Shaping a nanobody against a peptidase S26 domain protein

A surface that mixes greasy side chains with polar loops poses a double problem: a binder must cover the nonpolar parts without stranding groups that need hydrogen bonds. This site, on a peptidase S26 domain-containing protein from Alphaproteobacteria, offered valine, leucine and tyrosine on its strands, and arginine, tryptophan, threonine and methionine in its loops.

Target sequence: MSDPVVIPLSAVASQTVLVPLSSQSIQLDIAQLATGLFMNITLNGTLVMAGVLCQDRTWIVRKSYFGLPGDLVFVDTMGTDDPDYSGLGKRYLLYYQEGQNV

Starting nanobody (VHH), 119 residues: EVQLVESGGGLVQPGRSLTLSCAASGFEFLLYPLGWYRQAPGKQRELVAAILIGQIKYADSVKGRFTISRDNAKNSIYLQMNSLRPEDTALYYCARNESFYNSDRPEYWGQGTQVTVSS

Structure prediction before any mutation:
Amino acid sequence: MSDPVVIPLSAVASQTVLVPLSSQSIQLDIAQLATGLFMNITLNGTLVMAGVLCQDRTWIVRKSYFGLPGDLVFVDTMGTDDPDYSGLGKRYLLYYQEGQNV
Amino acid sequence: EVQLVESGGGLVQPGRSLTLSCAASGFEFLLYPLGWYRQAPGKQRELVAAILIGQIKYADSVKGRFTISRDNAKNSIYLQMNSLRPEDTALYYCARNESFYNSDRPEYWGQGTQVTVSS
């Protein structure tokens, strides 16, 4: 299992991040709603997951049904709170772990 | 059950080096801050170094001499201690925190490994 990658995020209510990993083009759309922080995942131009609630230390994909060769997870560096937009990139870090849940 | 097991302590002369190891089990190793703490006789435990993915910090007294590292395959962290001084003499603990930025209150501790720096 390779070392995890920290995905850089901005502390904004809505953003799109492109992360090229191991011949995969991964697009993350991250948006703050009233009920939480949500993520859409696009793999090689195809939307594969939509409206996933982001929670602290909770793997987002959990299975490799869609051909993603790893998984994503938020970690609260100051406690165990679920991420919100104001702390993205500092308090709440997003990691990608190749090989996780494959 | 969370377990943290330190090893690698010993008696060394000033200026020499030691590597401490901490094997972790019972939790998702990468998702929690881990750190080295030390307690000299008659003093309180103090942070030496802490690590979380993408983030490392050191106490000022060891910066430039000590290096914390992580081996994800072995679920282990290490402390490479170079240029050791008598004031580095302490019982060294591996510990797990919830907070990387507030490292004062680790929830889980190992039993510790003694490092003694003396002529």
């Amino acid at each position: 299992m390779s070392d995890p990658v920290v995905i850089p995020l901005s502390a904004v209510a809505s953003q799109t991040v492109l992360v090229p990993l191991s011949s995969q083009s991964i697009q993350l759309d991250i948006a703050q709603l009233a009920t939480g922080l949500f993520m859409n995942i696009t793999l090689n131009g195809t939307l594969v997951m939509a409206g996933v609630l982001c929670q602290d230390r909770t793997w987002i994909v959990r299975k490799s049904y869609f051909g993603l060769p790893g998984d994503l997870v938020f970690v609260d560096t100051m406690g165990t709170d679920d991420p919100d937009y104001s702390g993205l990139g500092k308090r709440y870090l997003l990691y990608y772990q190749e090989g996780q849940n494959v | 059950e969370v377990q943290l097991v330190e090893s690698g302590g010993g008696l060394v002369q000033p200026g020499r080096s030691l590597t401490l190891s901490c094997a972790a089990s019972g939790f998702e190793f990468l998702l929690y801050p881990l750190g080295w703490y030390r307690q000299a006789p008659g003093k309180q435990r103090e942070l030496v170094a802490a690590i979380l993915i993408g983030q490392i910090k050191y106490a000022d007294s060891v910066k430039g001499r000590f290096t914390i590292s992580r081996d994800n395959a072995k679920n282990s962290i290490y402390l490479q201690m170079n240029s050791l001084r008598p004031e580095d003499t302490a019982l060294y603990y591996c510990a797990r925190n919830e907070s990387f930025y507030n490292s004062d209150r680790p929830e889980y501790w190992g039993q510790g490994t003694q490092v003694t720096v003396s002529s």

All structures and binding outcomes here were predicted from modeled interfaces, and none was measured. Numbering runs sequentially along each chain and follows no antibody scheme.

At the start, the binder's CDR1 loop lay against target P4, R57, W59 and V73, CDR2 met P4, T77 and Y95, and CDR3 mainly followed the target loop from T77 to T80. Each trial was compared with the parent sequence, meaning the best design up to that point, and every mutation was in the binder.

Trial 1, L30I, gave a better predicted binder and became the parent sequence. In CDR1, leucine had touched target P4, whereas isoleucine also reached W59 and Q97. The two are equal in size, but isoleucine branches at the beta carbon, next to the backbone, so the gain probably came from shape.

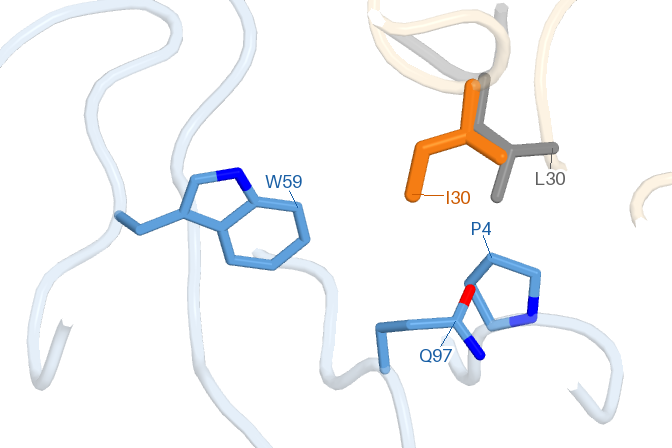
L30I is shown with target P4, W59 and Q97, with the old side chain gray, the new one orange and target residues blue. Throughout, dashed lines are the polar contacts of just the one model drawn; a bond that most other predictions lack is treated as absent in the text.

In trial 2, E28L made a far poorer predicted binder. This CDR1 glutamate had formed a hydrogen bond with target W59, and the variant could not be placed reliably on the target. A carboxylate can accept a bond from the tryptophan ring NH and a leucine side chain cannot, which may explain the loss.

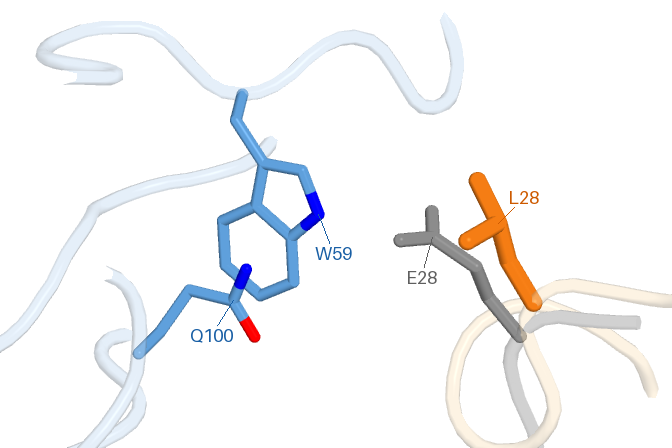
E28L is shown near target W59 and Q100.

Y101L, in trial 3, yielded a poorer predicted binder. The CDR3 tyrosine had rested against target T77 and M78. Leucine kept the M78 contact but met T77 through a hydrogen bond between backbones, while binder Q55 picked up target L93. Less coverage of T77 was one possible cost, although the contacts gave no clear explanation.

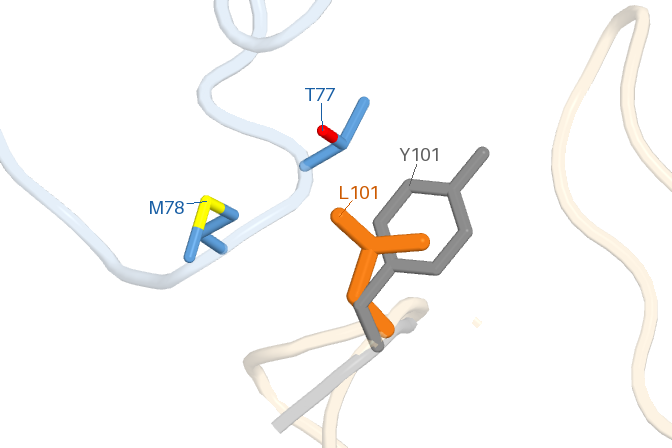
Y101L is shown beside target T77 and M78.

Trial 4 combined I30T+N102R, and the result was a much poorer predicted binder, with no dependable bound arrangement. Threonine introduced a hydroxyl where isoleucine had met target P4, W59 and Q97. Arginine put a long, charged side chain in CDR3 where asparagine had only grazed target M78. Either mutation, or both, could have been responsible.

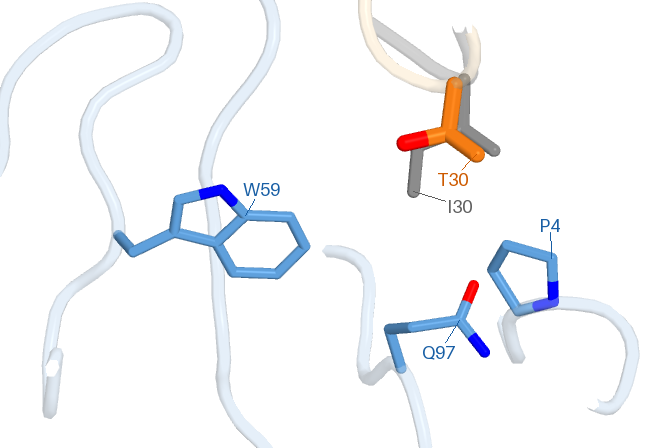
I30T is laid onto the earlier design's pose, with target P4, W59 and Q97.

With Y101Q in trial 5, predicted binding was about unchanged, and the parent sequence kept tyrosine. Glutamine touched target M78 and made a backbone hydrogen bond to T77, just as leucine had. An aromatic ring therefore seemed dispensable here, and reduced packing against T77 could not by itself explain why leucine had fared worse.

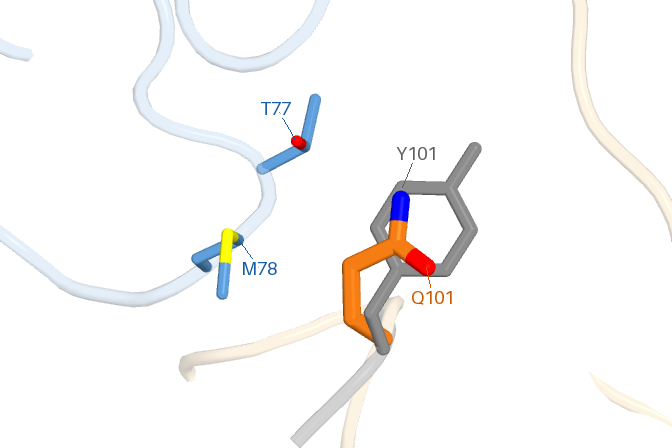
Y101Q is shown beside target T77 and M78.

Trial 6, L31Q+F100T, produced a far poorer predicted binder whose position on the target was uncertain. In CDR1, L31 had nestled against target R57 and V73 and made a backbone hydrogen bond to R57. In CDR3, the backbone of F100 had bonded to that of target T77. Glutamine may have suited the nonpolar contact badly, or threonine may have altered the shape of CDR3, but the trial could not separate these effects.

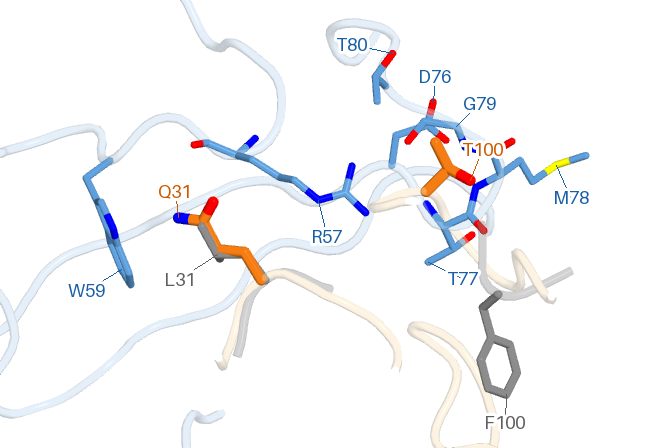
L31Q+F100T is laid onto the earlier design's pose, with target R57, W59, D76, T77, M78, G79 and T80.

In trial 7, I53V gave a better predicted binder and was carried forward. Both side chains at this CDR2 position lay against target P4 and Y95, and both residues made a backbone hydrogen bond to Y95, so the contacts did not explain the gain. Valine is one carbon smaller and may simply have fitted more comfortably against the two rings.

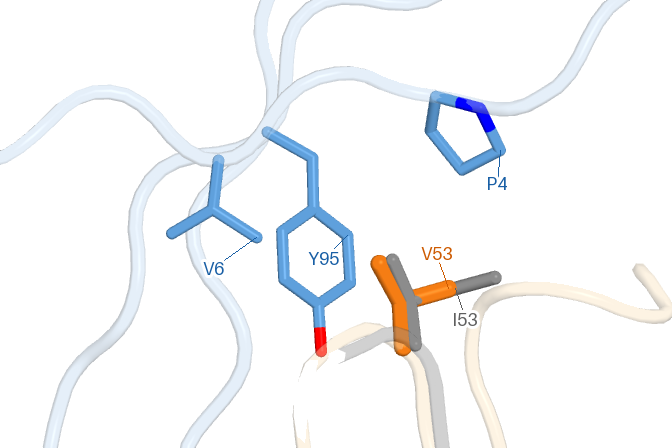
I53V is shown with target P4, V6 and Y95.

Trial 8 paired Y32W+Y101V, making a better predicted binder, and both mutations entered the parent sequence. In CDR1, tyrosine had leaned on target R57, while the larger tryptophan spanned R57 and T80. A broad aromatic face is generally a good partner for the flat, charged end of arginine. Valine at 101 retained the contacts with target T77 and M78, along with a backbone bond to T77 that tyrosine also made in this parent. Elsewhere, binder L52 gained contact with target V75, and binder E98 lost its backbone hydrogen bond to target R57. Neither mutation was tested alone, so the credit belonged to the pair.

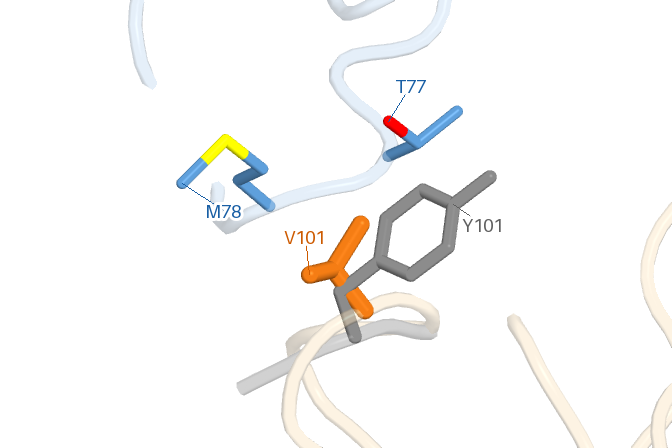
Y101V is shown beside target T77 and M78.

L31T, in trial 9, was a poorer predicted binder. Threonine preserved leucine's backbone bond to target R57 and its contacts with R57 and V73, and even added V75. Touching more neighbors need not mean fitting them better, and a shorter, partly polar side chain probably filled this nonpolar space less well.

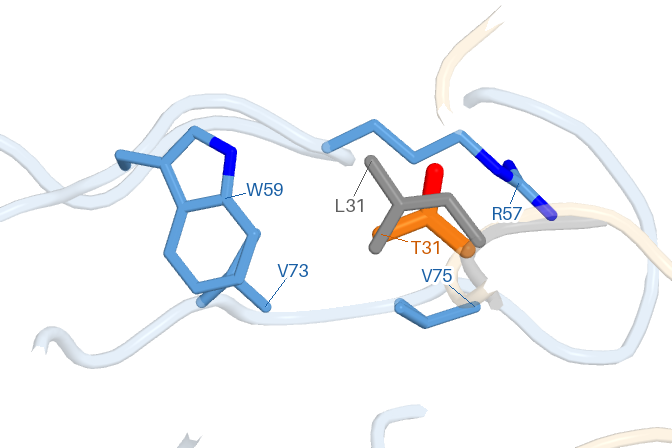
L31T is shown among target R57, W59, V73 and V75.

Trial 10 introduced W32K and gave a far poorer predicted binder, for which no trustworthy complex emerged. The ring that had covered target R57 and T80 was replaced by a flexible, positively charged chain. Lost packing and repulsion from the arginine were both plausible causes.

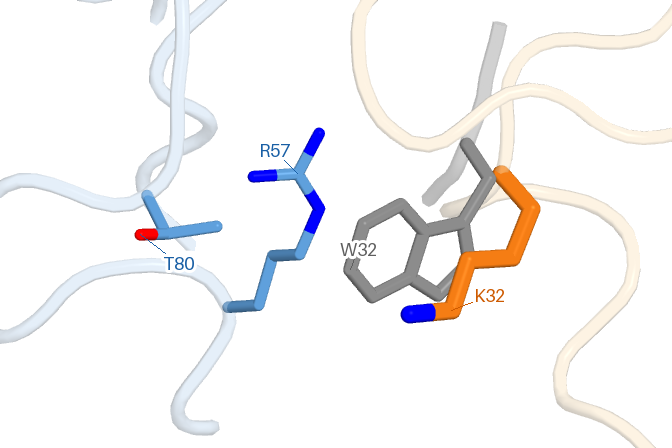
W32K is shown with target R57 and T80.

In trial 11, I30V left predicted binding about the same, so isoleucine stayed. Valine held on to target P4 but no longer reached W59 or Q97. Meanwhile binder L31 met target W59, binder R70 formed a salt bridge with target D3, and binder V53 lost its backbone bond to target Y95. These shifts may have balanced out. Alternatively, the advantage over leucine may have depended less on reach than on the nonpolar, beta-branched shape that valine and isoleucine share.

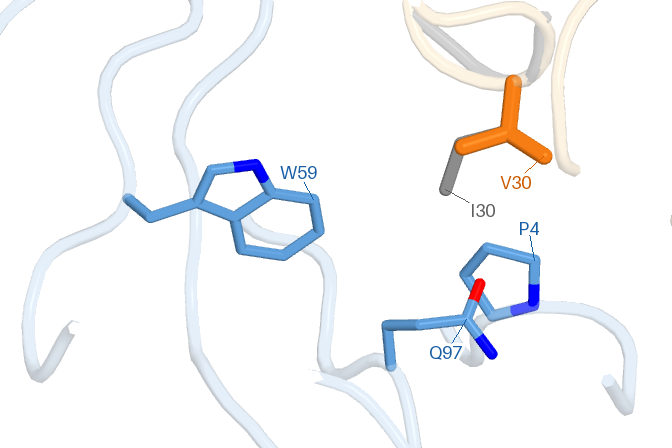
I30V is shown with target P4, W59 and Q97.

Trial 12, V53I, resulted in a poorer predicted binder. Restoring isoleucine changed neither the contacts with target P4 and Y95 nor the backbone bond to Y95. The preference for the smaller residue had thus survived the mutations at binder positions 32 and 101.

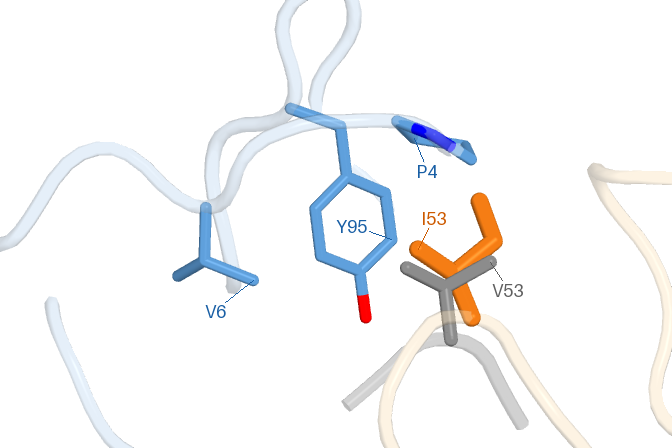
V53I is shown with target P4, V6 and Y95.

With S99L in trial 13, the nanobody became a much poorer predicted binder and had no convincing placement. This CDR3 serine had touched target M78 and hydrogen-bonded to the backbone of T77 and M78. A small hydroxyl-bearing side chain can approach a main chain closely and satisfy its polar groups. Leucine lacks the hydroxyl and probably crowded the loop as well.

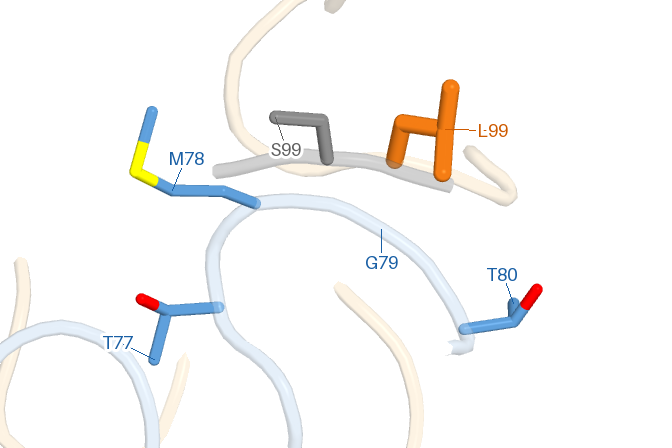
S99L is shown beside target T77, M78, G79 and T80.

In trial 14, L31V made a poorer predicted binder. Like threonine, valine kept the backbone bond to target R57 and the contacts with R57 and V73, while adding V75. Because valine is nonpolar, polarity alone could not account for both results. The position more likely favored leucine's length, or disfavored a branch next to the backbone.

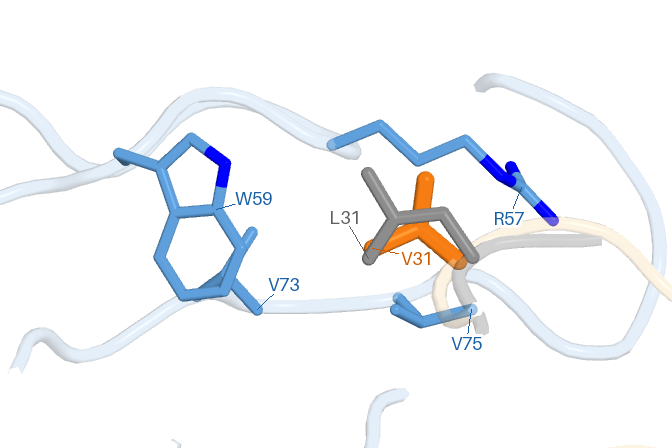
L31V is shown among target R57, W59, V73 and V75.

Q55L, in trial 15, was a better predicted binder and became the parent sequence. The CDR2 glutamine had touched target L93, and leucine touched both L93 and T77. Replacing an amide with hydrocarbon probably gave a better match to the target leucine and the threonine methyl group, with less cost for shedding water.

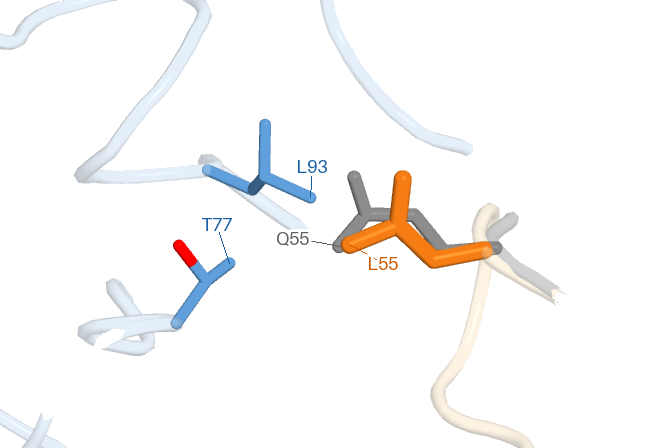
Q55L is shown with target T77 and L93.

Trial 16 tested V53I in this new background and gave a poorer predicted binder, so valine stayed. Once again, both residues met target P4 and Y95 and made the backbone bond to Y95. The preference was consistent, although the contacts did not reveal its cause.

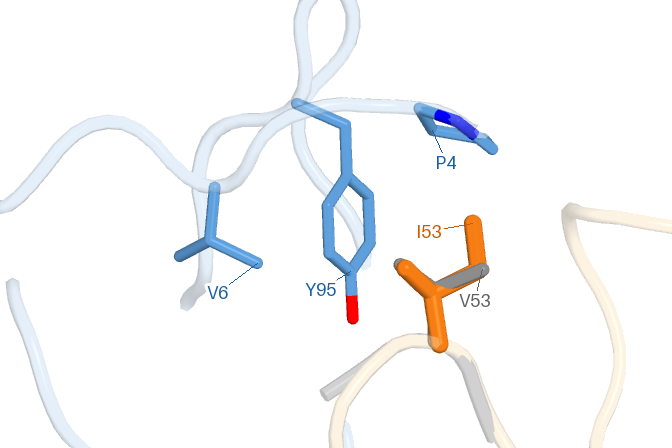
V53I is shown beside target P4, V6 and Y95.

The best design of the series carried L30I+Y32W+I53V+Q55L+Y101V. It was a far better predicted binder than the start, and its interface was modeled with confidence.

Final sequence: EVQLVESGGGLVQPGRSLTLSCAASGFEFILWPLGWYRQAPGKQRELVAAILVGLIKYADSVKGRFTISRDNAKNSIYLQMNSLRPEDTALYYCARNESFVNSDRPEYWGQGTQVTVSS

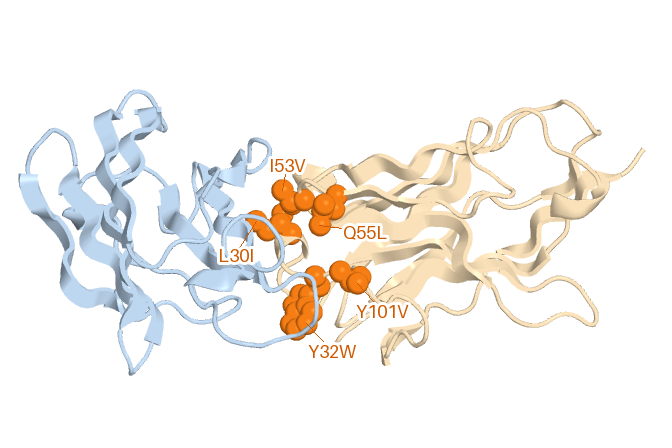
The whole final complex is shown with the target pale blue, the binder pale orange and the side chains that differ from the start as orange spheres.

Overall, the predictions favored well-fitted nonpolar side chains alongside specific polar anchors. In CDR1, that meant glutamate at 28 to bond with target W59, isoleucine or valine at 30 against target P4, and leucine at 31 against target R57 and V73. They also favored an aromatic residue at 32 beside target R57, with tryptophan supported as a pair with valine at 101. In CDR2, they preferred a compact valine at 53 against target P4 and Y95, and leucine at 55 against target T77 and L93. In CDR3, they favored keeping the small, polar serine at 99 against the backbone of target T77 and M78, next to the backbone bonds made by binder residues 100 and 101.

The predictions most strongly disfavored leucine in place of the polar anchors at 28 and 99, lysine at 32, and the pairs I30T+N102R and L31Q+F100T. Less severely, they disfavored short, beta-branched residues at 31, isoleucine at 53 and leucine at 101.